Scientist: The target is a bacterial antitoxin SocA-like Panacea domain-containing protein: MLKTHHREKLLNAIIFFASNTTKCGKTKLFKLLFLLDFDHFRATGRSVTGLDYYAWTMGPVPVELNGQLDEPSGDLFQAVSIVTEQVVDHQRLKVVPKREFDARFFSKRELHLLEDIAGRYRDSTADEMIEVTHAENGAWEKVWREGEGRNGLIDYNLALDDVDDRQRIEKAAEEYREIVRRLGTA

The starting minibinder is: MKKYKFKTKRDLLKLGLMVDVVVENFLAAVSEELGISVSSPEFKAILKEANKGANKFLKRFEVEK

A model of the two together, with the target as the first chain:
């Protein structure tokens, strides 16, 4: 039976980033997940986690996950906790894993991306991660347009604007979406 | 038009974030209560008008020089 494993990959990606980066609160986590999903989509026409991202003032936000993390339940509660961390003159939220990373759901490409992203941004602050996702001509900026596109969905195909194989990747993405849709309607 | 001032860029960004949350909650209520798809032209029109109002509101604020 074909399965996307999007949920299992999401939970384990959260565990991975929480375990392998510092200063990992919700804002940093969301930017790391955004980079994972969009970099993977740029290469393959598939996201890793299946999340949808929306253009907010401080960068892309996976709105559904954001809501789930406010009061974790079910599988998310089993996977992580959100704790308040005291930093000298203020408090911040930190994502803390509750179980070990399970790599079996990921392809080699997905594992390489997880490791590369975590290594590159290991010690980045939330503000630095926001700036990374605000890159000129990036997918977030193309939707945000100085607030005109507030809360708009960031279409994954925007990752393909400068890709030489765009048409091939777009076709692969469409075929994959159809397969996933059929699994959901079965 | 009069401009209201904040001391830091971060405080202005926080106001923008609060507006993001309000608009998101409004859009969720619109979808649920009116039973219209988020992909529909009606929903897109509502989002566009809500964003226009939000941006007009935010333009009344700036950071002190």
């Amino acid at each position: 039976m074909l399965k996307t494993h999007h949920r299992e990959k999401l939970l384990n990606a959260i565990i991975f980033f929480a375990s392998n980066t510092t200063k990992c609160g919700k804002t940093k986590l969301f930017k790391l997940l955004f980079l994972l999903d969009f970099d993977h989509f740029r290469a393959t026409g598939r996201s890793v986690t299946g999340l949808d991202y929306y253009a907010w003032t401080m960068g892309p936000v996976p709105v559904e996950l954001n809501g789930q993390l406010d009061e974790p339940s079910g599988d998310l509660f089993q996977a992580v906790s959100i704790v308040t961390e005291q930093v000298v003159d203020h408090q911040r939220l930190k994502v803390v894993p509750k179980r070990e990373f399970d790599a079996r759901f990921f392809s080699k490409r997905e594992l390489h991306l997880l490791e590369d992203i975590a290594g590159r941004y290991r010690d980045s602050t939330a503000d630095e991660m926001i700036e990374v996702t605000h890159a000129e001509n990036g997918a977030w900026e193309k939707v945000w347009r100085e607030g005109e596109g507030r809360n708009g969905l960031i279409d994954y195909n925007l990752a393909l604007d400068d890709v030489d194989d765009r048409q091939r990747i777009e076709k692969a993405a469409e075929e994959y979406r159809e397969i996933v849709r059929r699994l959901g309607t079965a | 038009m009069k401009k209201y001032k904040f001391k830091t860029k971060r405080d202005l960004l926080k106001l923008g974030l609060m507006v993001d949350v309000v608009v998101e909650n409004f859009l969720a209520a619109v979808s649920e209560e009116l039973g219209i798809s988020v992909s529909s032209p009606e929903f897109k029109a509502i989002l566009k008008e809500a964003n226009k109002g939000a941006n007009k509101f935010l333009k009344r604020f700036e950071v002190e020089k």

Colleague: Every structure and outcome here is computed, not measured.

Scientist: Is tyrosine in place of the binder's Asn55 a predicted downgrade from the starting design?

Colleague: Yes, a downgrade. Asn55 hydrogen-bonds to the target's Gly147 backbone and Arg150. With tyrosine, the complex cannot be modelled reliably; the ring probably cannot reproduce the small amide's bonds.

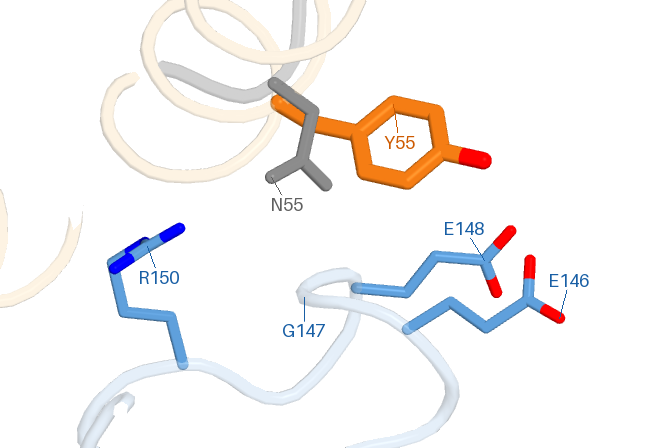
Tyrosine in place of Asn55 near target Gly147 and Arg150, with old side chains gray, new ones orange and target residues blue. In every panel, a dashed line is a polar contact in that particular model; the discussion ignores those that don't recur across predictions.

Scientist: Is the variant with tyrosine in place of Leu47 predicted to bind more poorly?

Colleague: No, better, and it becomes the incumbent. On the binder's second helix, leucine only grazes target Arg150, whereas tyrosine hydrogen-bonds to its backbone. That added reach may help, though the binder's Asn51 also rearranges its bonds.

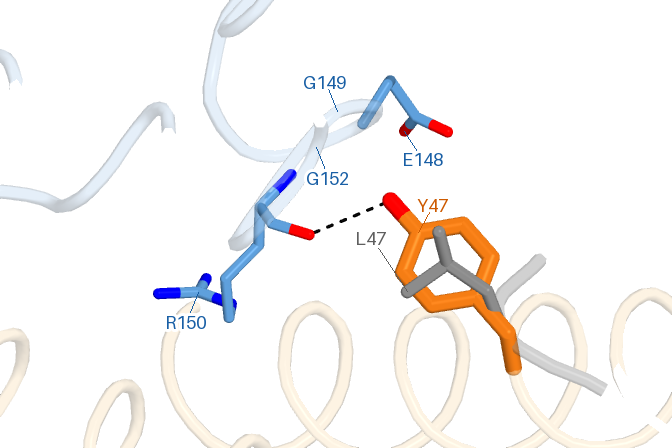
Tyrosine in place of Leu47, near target Gly149 and Arg150.

Scientist: Do alanine in place of Val19 and glutamate in place of Asp20 improve predicted binding?

Colleague: No, it is far worse, with no dependable placement. On the first helix, Val19 only brushes the target, but Asp20 lies against target Trp56, hydrogen-bonds to Thr57 and Asn151, and forms a salt bridge with Arg150. Glutamate keeps the charge but may be too long, though neither mutation is isolated.

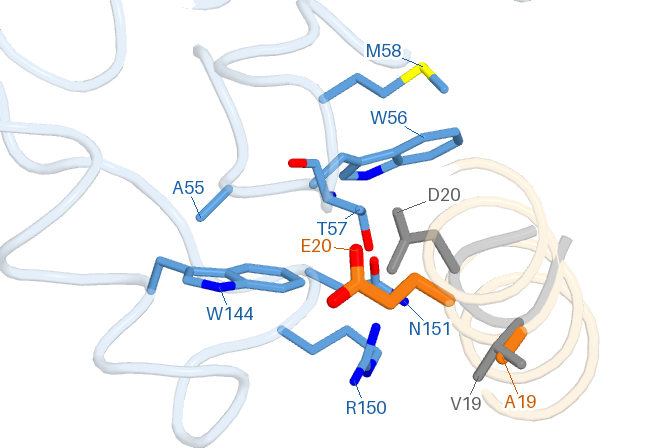
Alanine in place of Val19 and glutamate in place of Asp20, overlaid on the earlier pose near target Thr57 and Arg150.

Scientist: What is expected from leucine in place of Asn55?

Colleague: Likely impaired binding relative to the incumbent. Leucine is similar in size, but its side chain cannot hydrogen-bond and merely skims the target loop around Gly147. That suggests the polar amide matters.

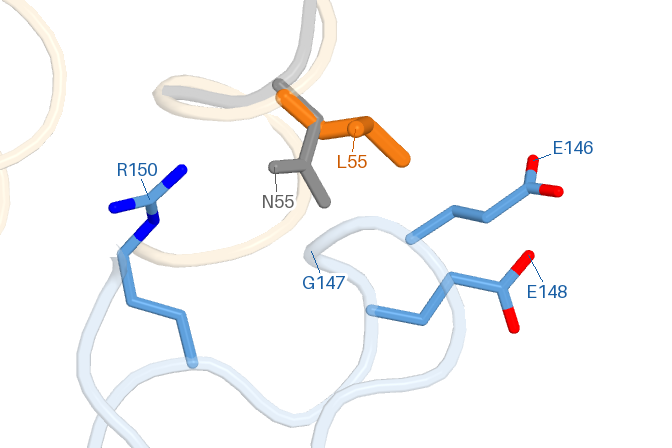
Leucine in place of Asn55, near target Gly147 and Arg150.

Scientist: Are asparagine in place of Leu17 and glutamine in place of Val23 a predicted downgrade?

Colleague: No, an upgrade, and both carry forward. Asn17 keeps leucine's contact with target Met58 but loses Trp56. Gln23 trades valine's contact with target Arg150 for a hydrogen bond to Asn151. Amides may suit these loops, but the credit cannot be divided.

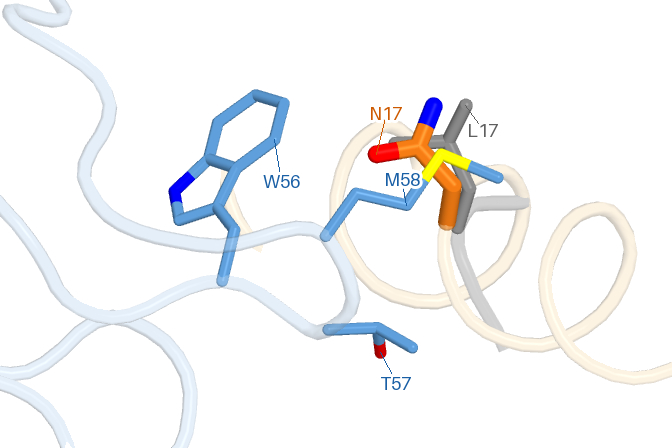
Asparagine in place of Leu17, near target Trp56 and Met58.

Scientist: Does histidine in place of Asp20 make a poorer binder in the predictions?

Colleague: Yes, far poorer, and no trustworthy complex emerges. This mutation comes alone, so position 20 matters in itself. A bulkier, mostly neutral ring presumably cannot replace the carboxylate linking target Thr57 and Arg150.

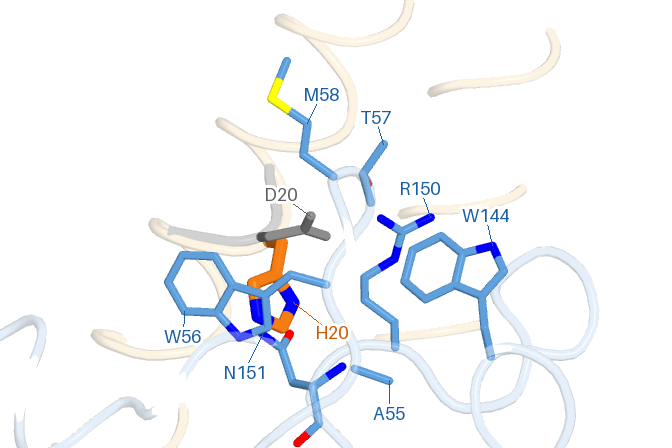
Histidine in place of Asp20, overlaid on the earlier pose near target Thr57 and Arg150.

Scientist: Do phenylalanine in place of Val21 and glutamine in place of Glu24 raise predicted binding?

Colleague: Yes, and this is the new incumbent. Phe21 rests against target Trp56, as valine does, perhaps offering more surface. Gln24 sheds a charge and keeps target Val63 but loses Trp56. The binder's Asn17 gains a hydrogen bond to the target's Met58 backbone, while Gln23 loses its own to Asn151. No single cause stands out.

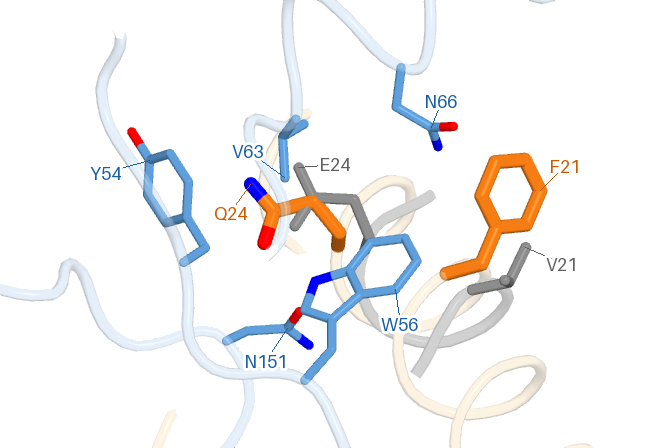
Phenylalanine in place of Val21 and glutamine in place of Glu24, near target Trp56 and Val63.

Scientist: What is expected from glutamine in place of Asp20 with histidine in place of Asn55?

Colleague: Likely much weaker binding, and the binder's position becomes uncertain. Glutamine lacks the charge for the salt bridge to target Arg150, and histidine changes the shape facing Gly147. Either could be responsible.

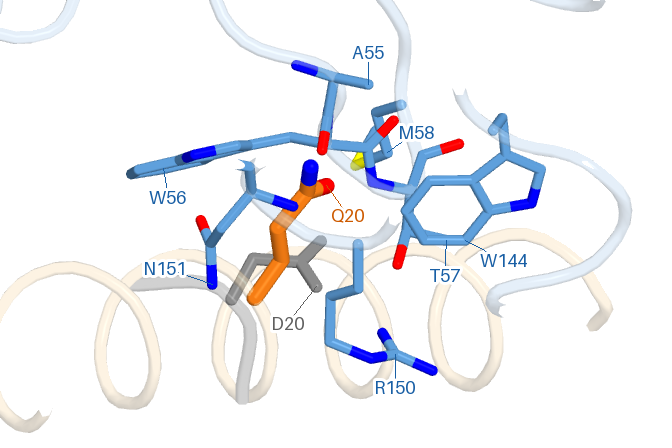
Glutamine in place of Asp20, overlaid on the earlier pose near target Thr57 and Arg150.

Scientist: Should asparagine in place of Leu13 with glutamate in place of Tyr47 count as a predicted downgrade?

Colleague: No, essentially a lateral move, so the incumbent stays. Asn13 keeps contact with target Met58 and adds Thr57. Glu47 loses tyrosine's backbone bond and hardly reaches target Arg150, despite their opposite charges. The binder's Gln23 regains its bond to target Asn151, which may compensate.

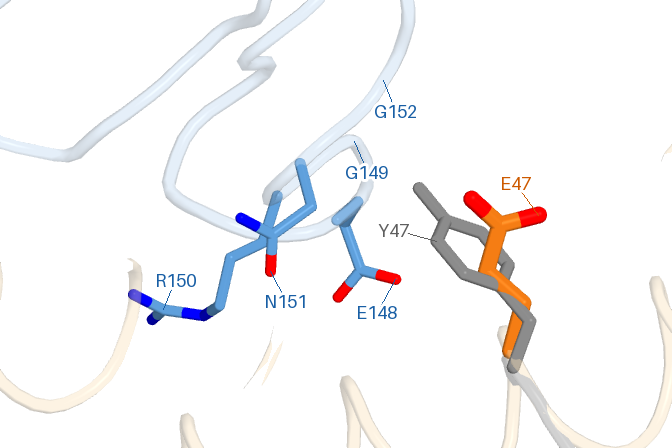
Glutamate in place of Tyr47, near target Arg150 and Asn151.

Scientist: Is the variant with arginine in place of Gly16 and asparagine in place of Gln24 a poorer predicted binder?

Colleague: Yes, far poorer. Gly16 hydrogen-bonds through its backbone to target Thr57; arginine touches Thr57 without that bond. Asn24 keeps target Val63 and adds Trp56. The binder's Arg10 loses its salt bridge to target Asp127, and its Leu13 and Lys14 lose Met58. Arginine's bulk may push the helix away, though the pair leaves that unproven.

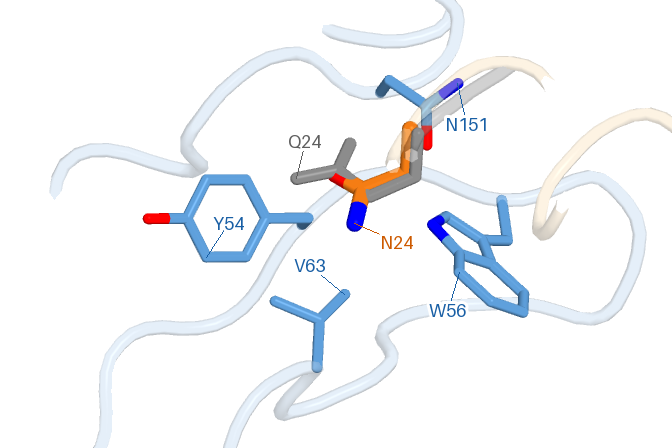
Asparagine in place of Gln24, near target Trp56 and Val63.

Scientist: Do glutamate in place of Phe21 and leucine in place of Tyr47 help predicted binding?

Colleague: No, it stays about the same, and neither is kept. Glu21 still meets target Trp56 but brings like charge near Asp70. Leu47 gives up the backbone bond to target Arg150. The binder's Asn17 and Asp20 gain contact with target Trp56 and Thr57, respectively, but the contacts don't fully explain the tolerance.

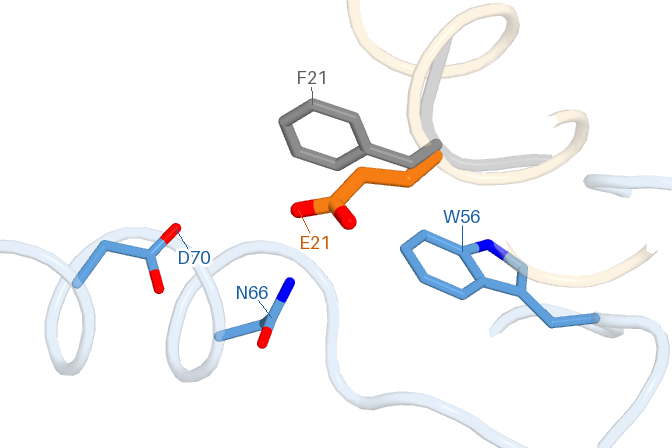
Glutamate in place of Phe21, near target Trp56 and Asp70.

Scientist: What is the expected outcome of histidine in place of Arg10?

Colleague: Likely comparable binding, so arginine stays. Histidine still touches target Asp127 and replaces the salt bridge with a hydrogen bond. A polar partner seems sufficient there.

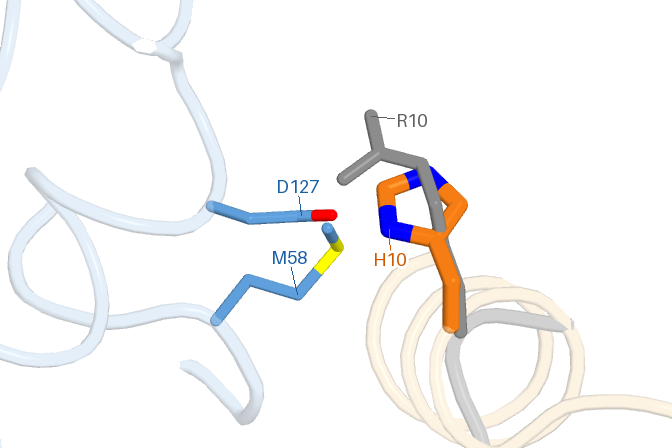
Histidine in place of Arg10, near target Asp127 and Met58.

Scientist: Is the variant with lysine in place of Val38, alanine in place of Glu42 and serine in place of Ala50 a predicted downgrade?

Colleague: No, an upgrade, and all three carry forward. Position 38 is in a loop and the others are on the second helix; none steadily touches the target, before or after. The binder's Gln23 gains contact with target Arg150 and a hydrogen bond to Asn151, so the benefit may be indirect.

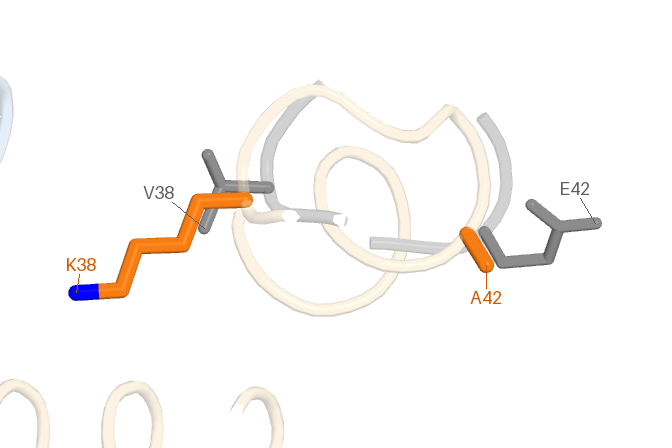
Lysine in place of Val38 and alanine in place of Glu42, with no target residue close enough to draw.

Scientist: Do isoleucine in place of Arg10 and glycine in place of Asn17 give a poorer predicted binder?

Colleague: Yes, far poorer. Ile10 touches target Asp127 but cannot pair with its charge. Gly17 loses asparagine's hydrogen bonds to the target's Thr57 and Met58 backbone, and may loosen the helix. Either could hurt, and gains elsewhere, including a salt bridge from binder Lys9 to target Glu131, do not make up for it.

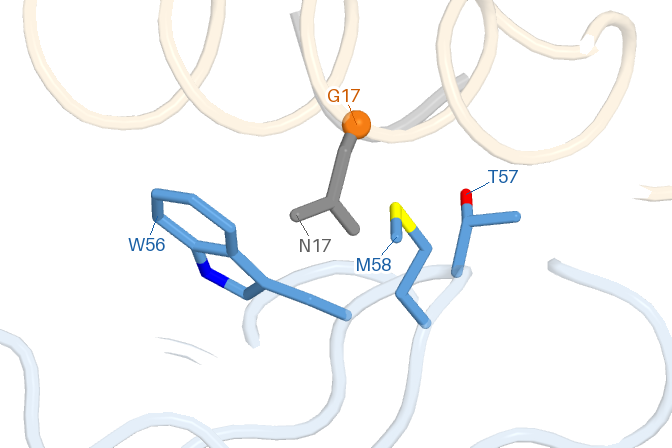
Glycine in place of Asn17, near target Thr57 and Met58.

Scientist: Do methionine in place of Lys14 and leucine in place of Phe21 improve predicted binding?

Colleague: No, it is about the same, and the incumbent stays. Met14 lies against target Met58 as lysine does, and Leu21 keeps target Trp56. Neither the charge nor the aromatic ring appears essential.

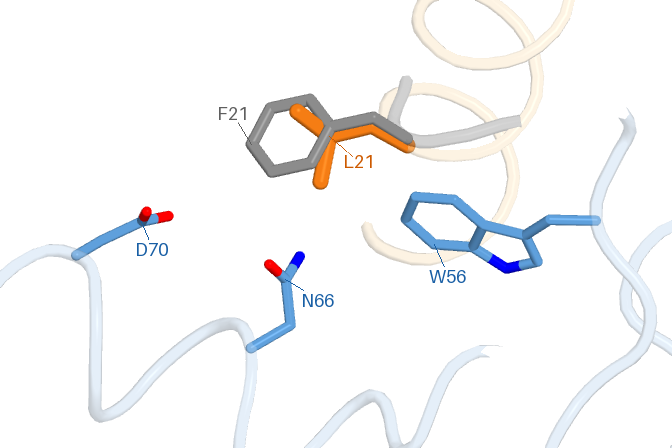
Leucine in place of Phe21, near target Trp56 and Asp70.

Scientist: Which design comes out best?

Colleague: The incumbent with Lys38, Ala42 and Ser50, predicted to bind far better than the start, with a confidently modelled interface: MKKYKFKTKRDLLKLGNMVDFVQQNFLAAVSEELGISKSSPAFKAIYKESNKGANKFLKRFEVEK

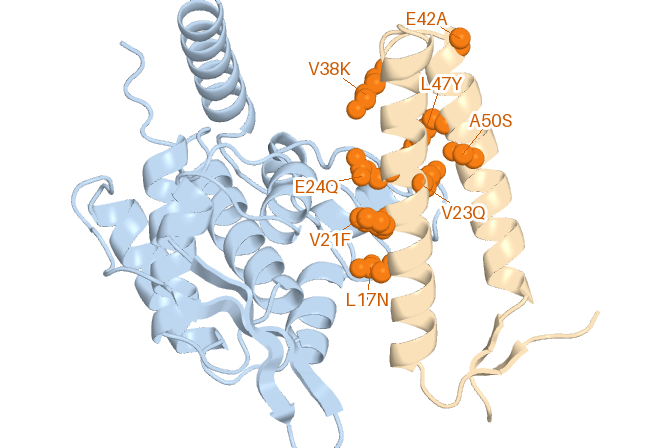
The final complex, with the target pale blue, the binder pale orange and side chains differing from the start as orange spheres.

Scientist: What does this target want from a binder?

Colleague: The predictions favor a binder that grips two target loops, around Thr57 and Arg150. Binder Asp20 bridges them with a short, negatively charged side chain, and every variant replacing it fares far worse. Binder Asn55 supplies a small amide to target Gly147 and Arg150, supported by binder Asn51 on the same loop.

The favored design also has glycine at 16, asparagine at 17, glutamine at 23 and 24, and a hydrogen-bond donor at 10, although most of that evidence comes from combined mutations. Tyr47 helps when introduced, but later paired variants tolerate its loss. Positions 13, 14 and 21 accept varied side chains that keep touching target Met58 or Trp56.

The predictions argue against lengthening or neutralizing Asp20, against tyrosine or leucine at 55 and, less certainly, against bulk at 16 or removing the polar groups at 10 and 17 together.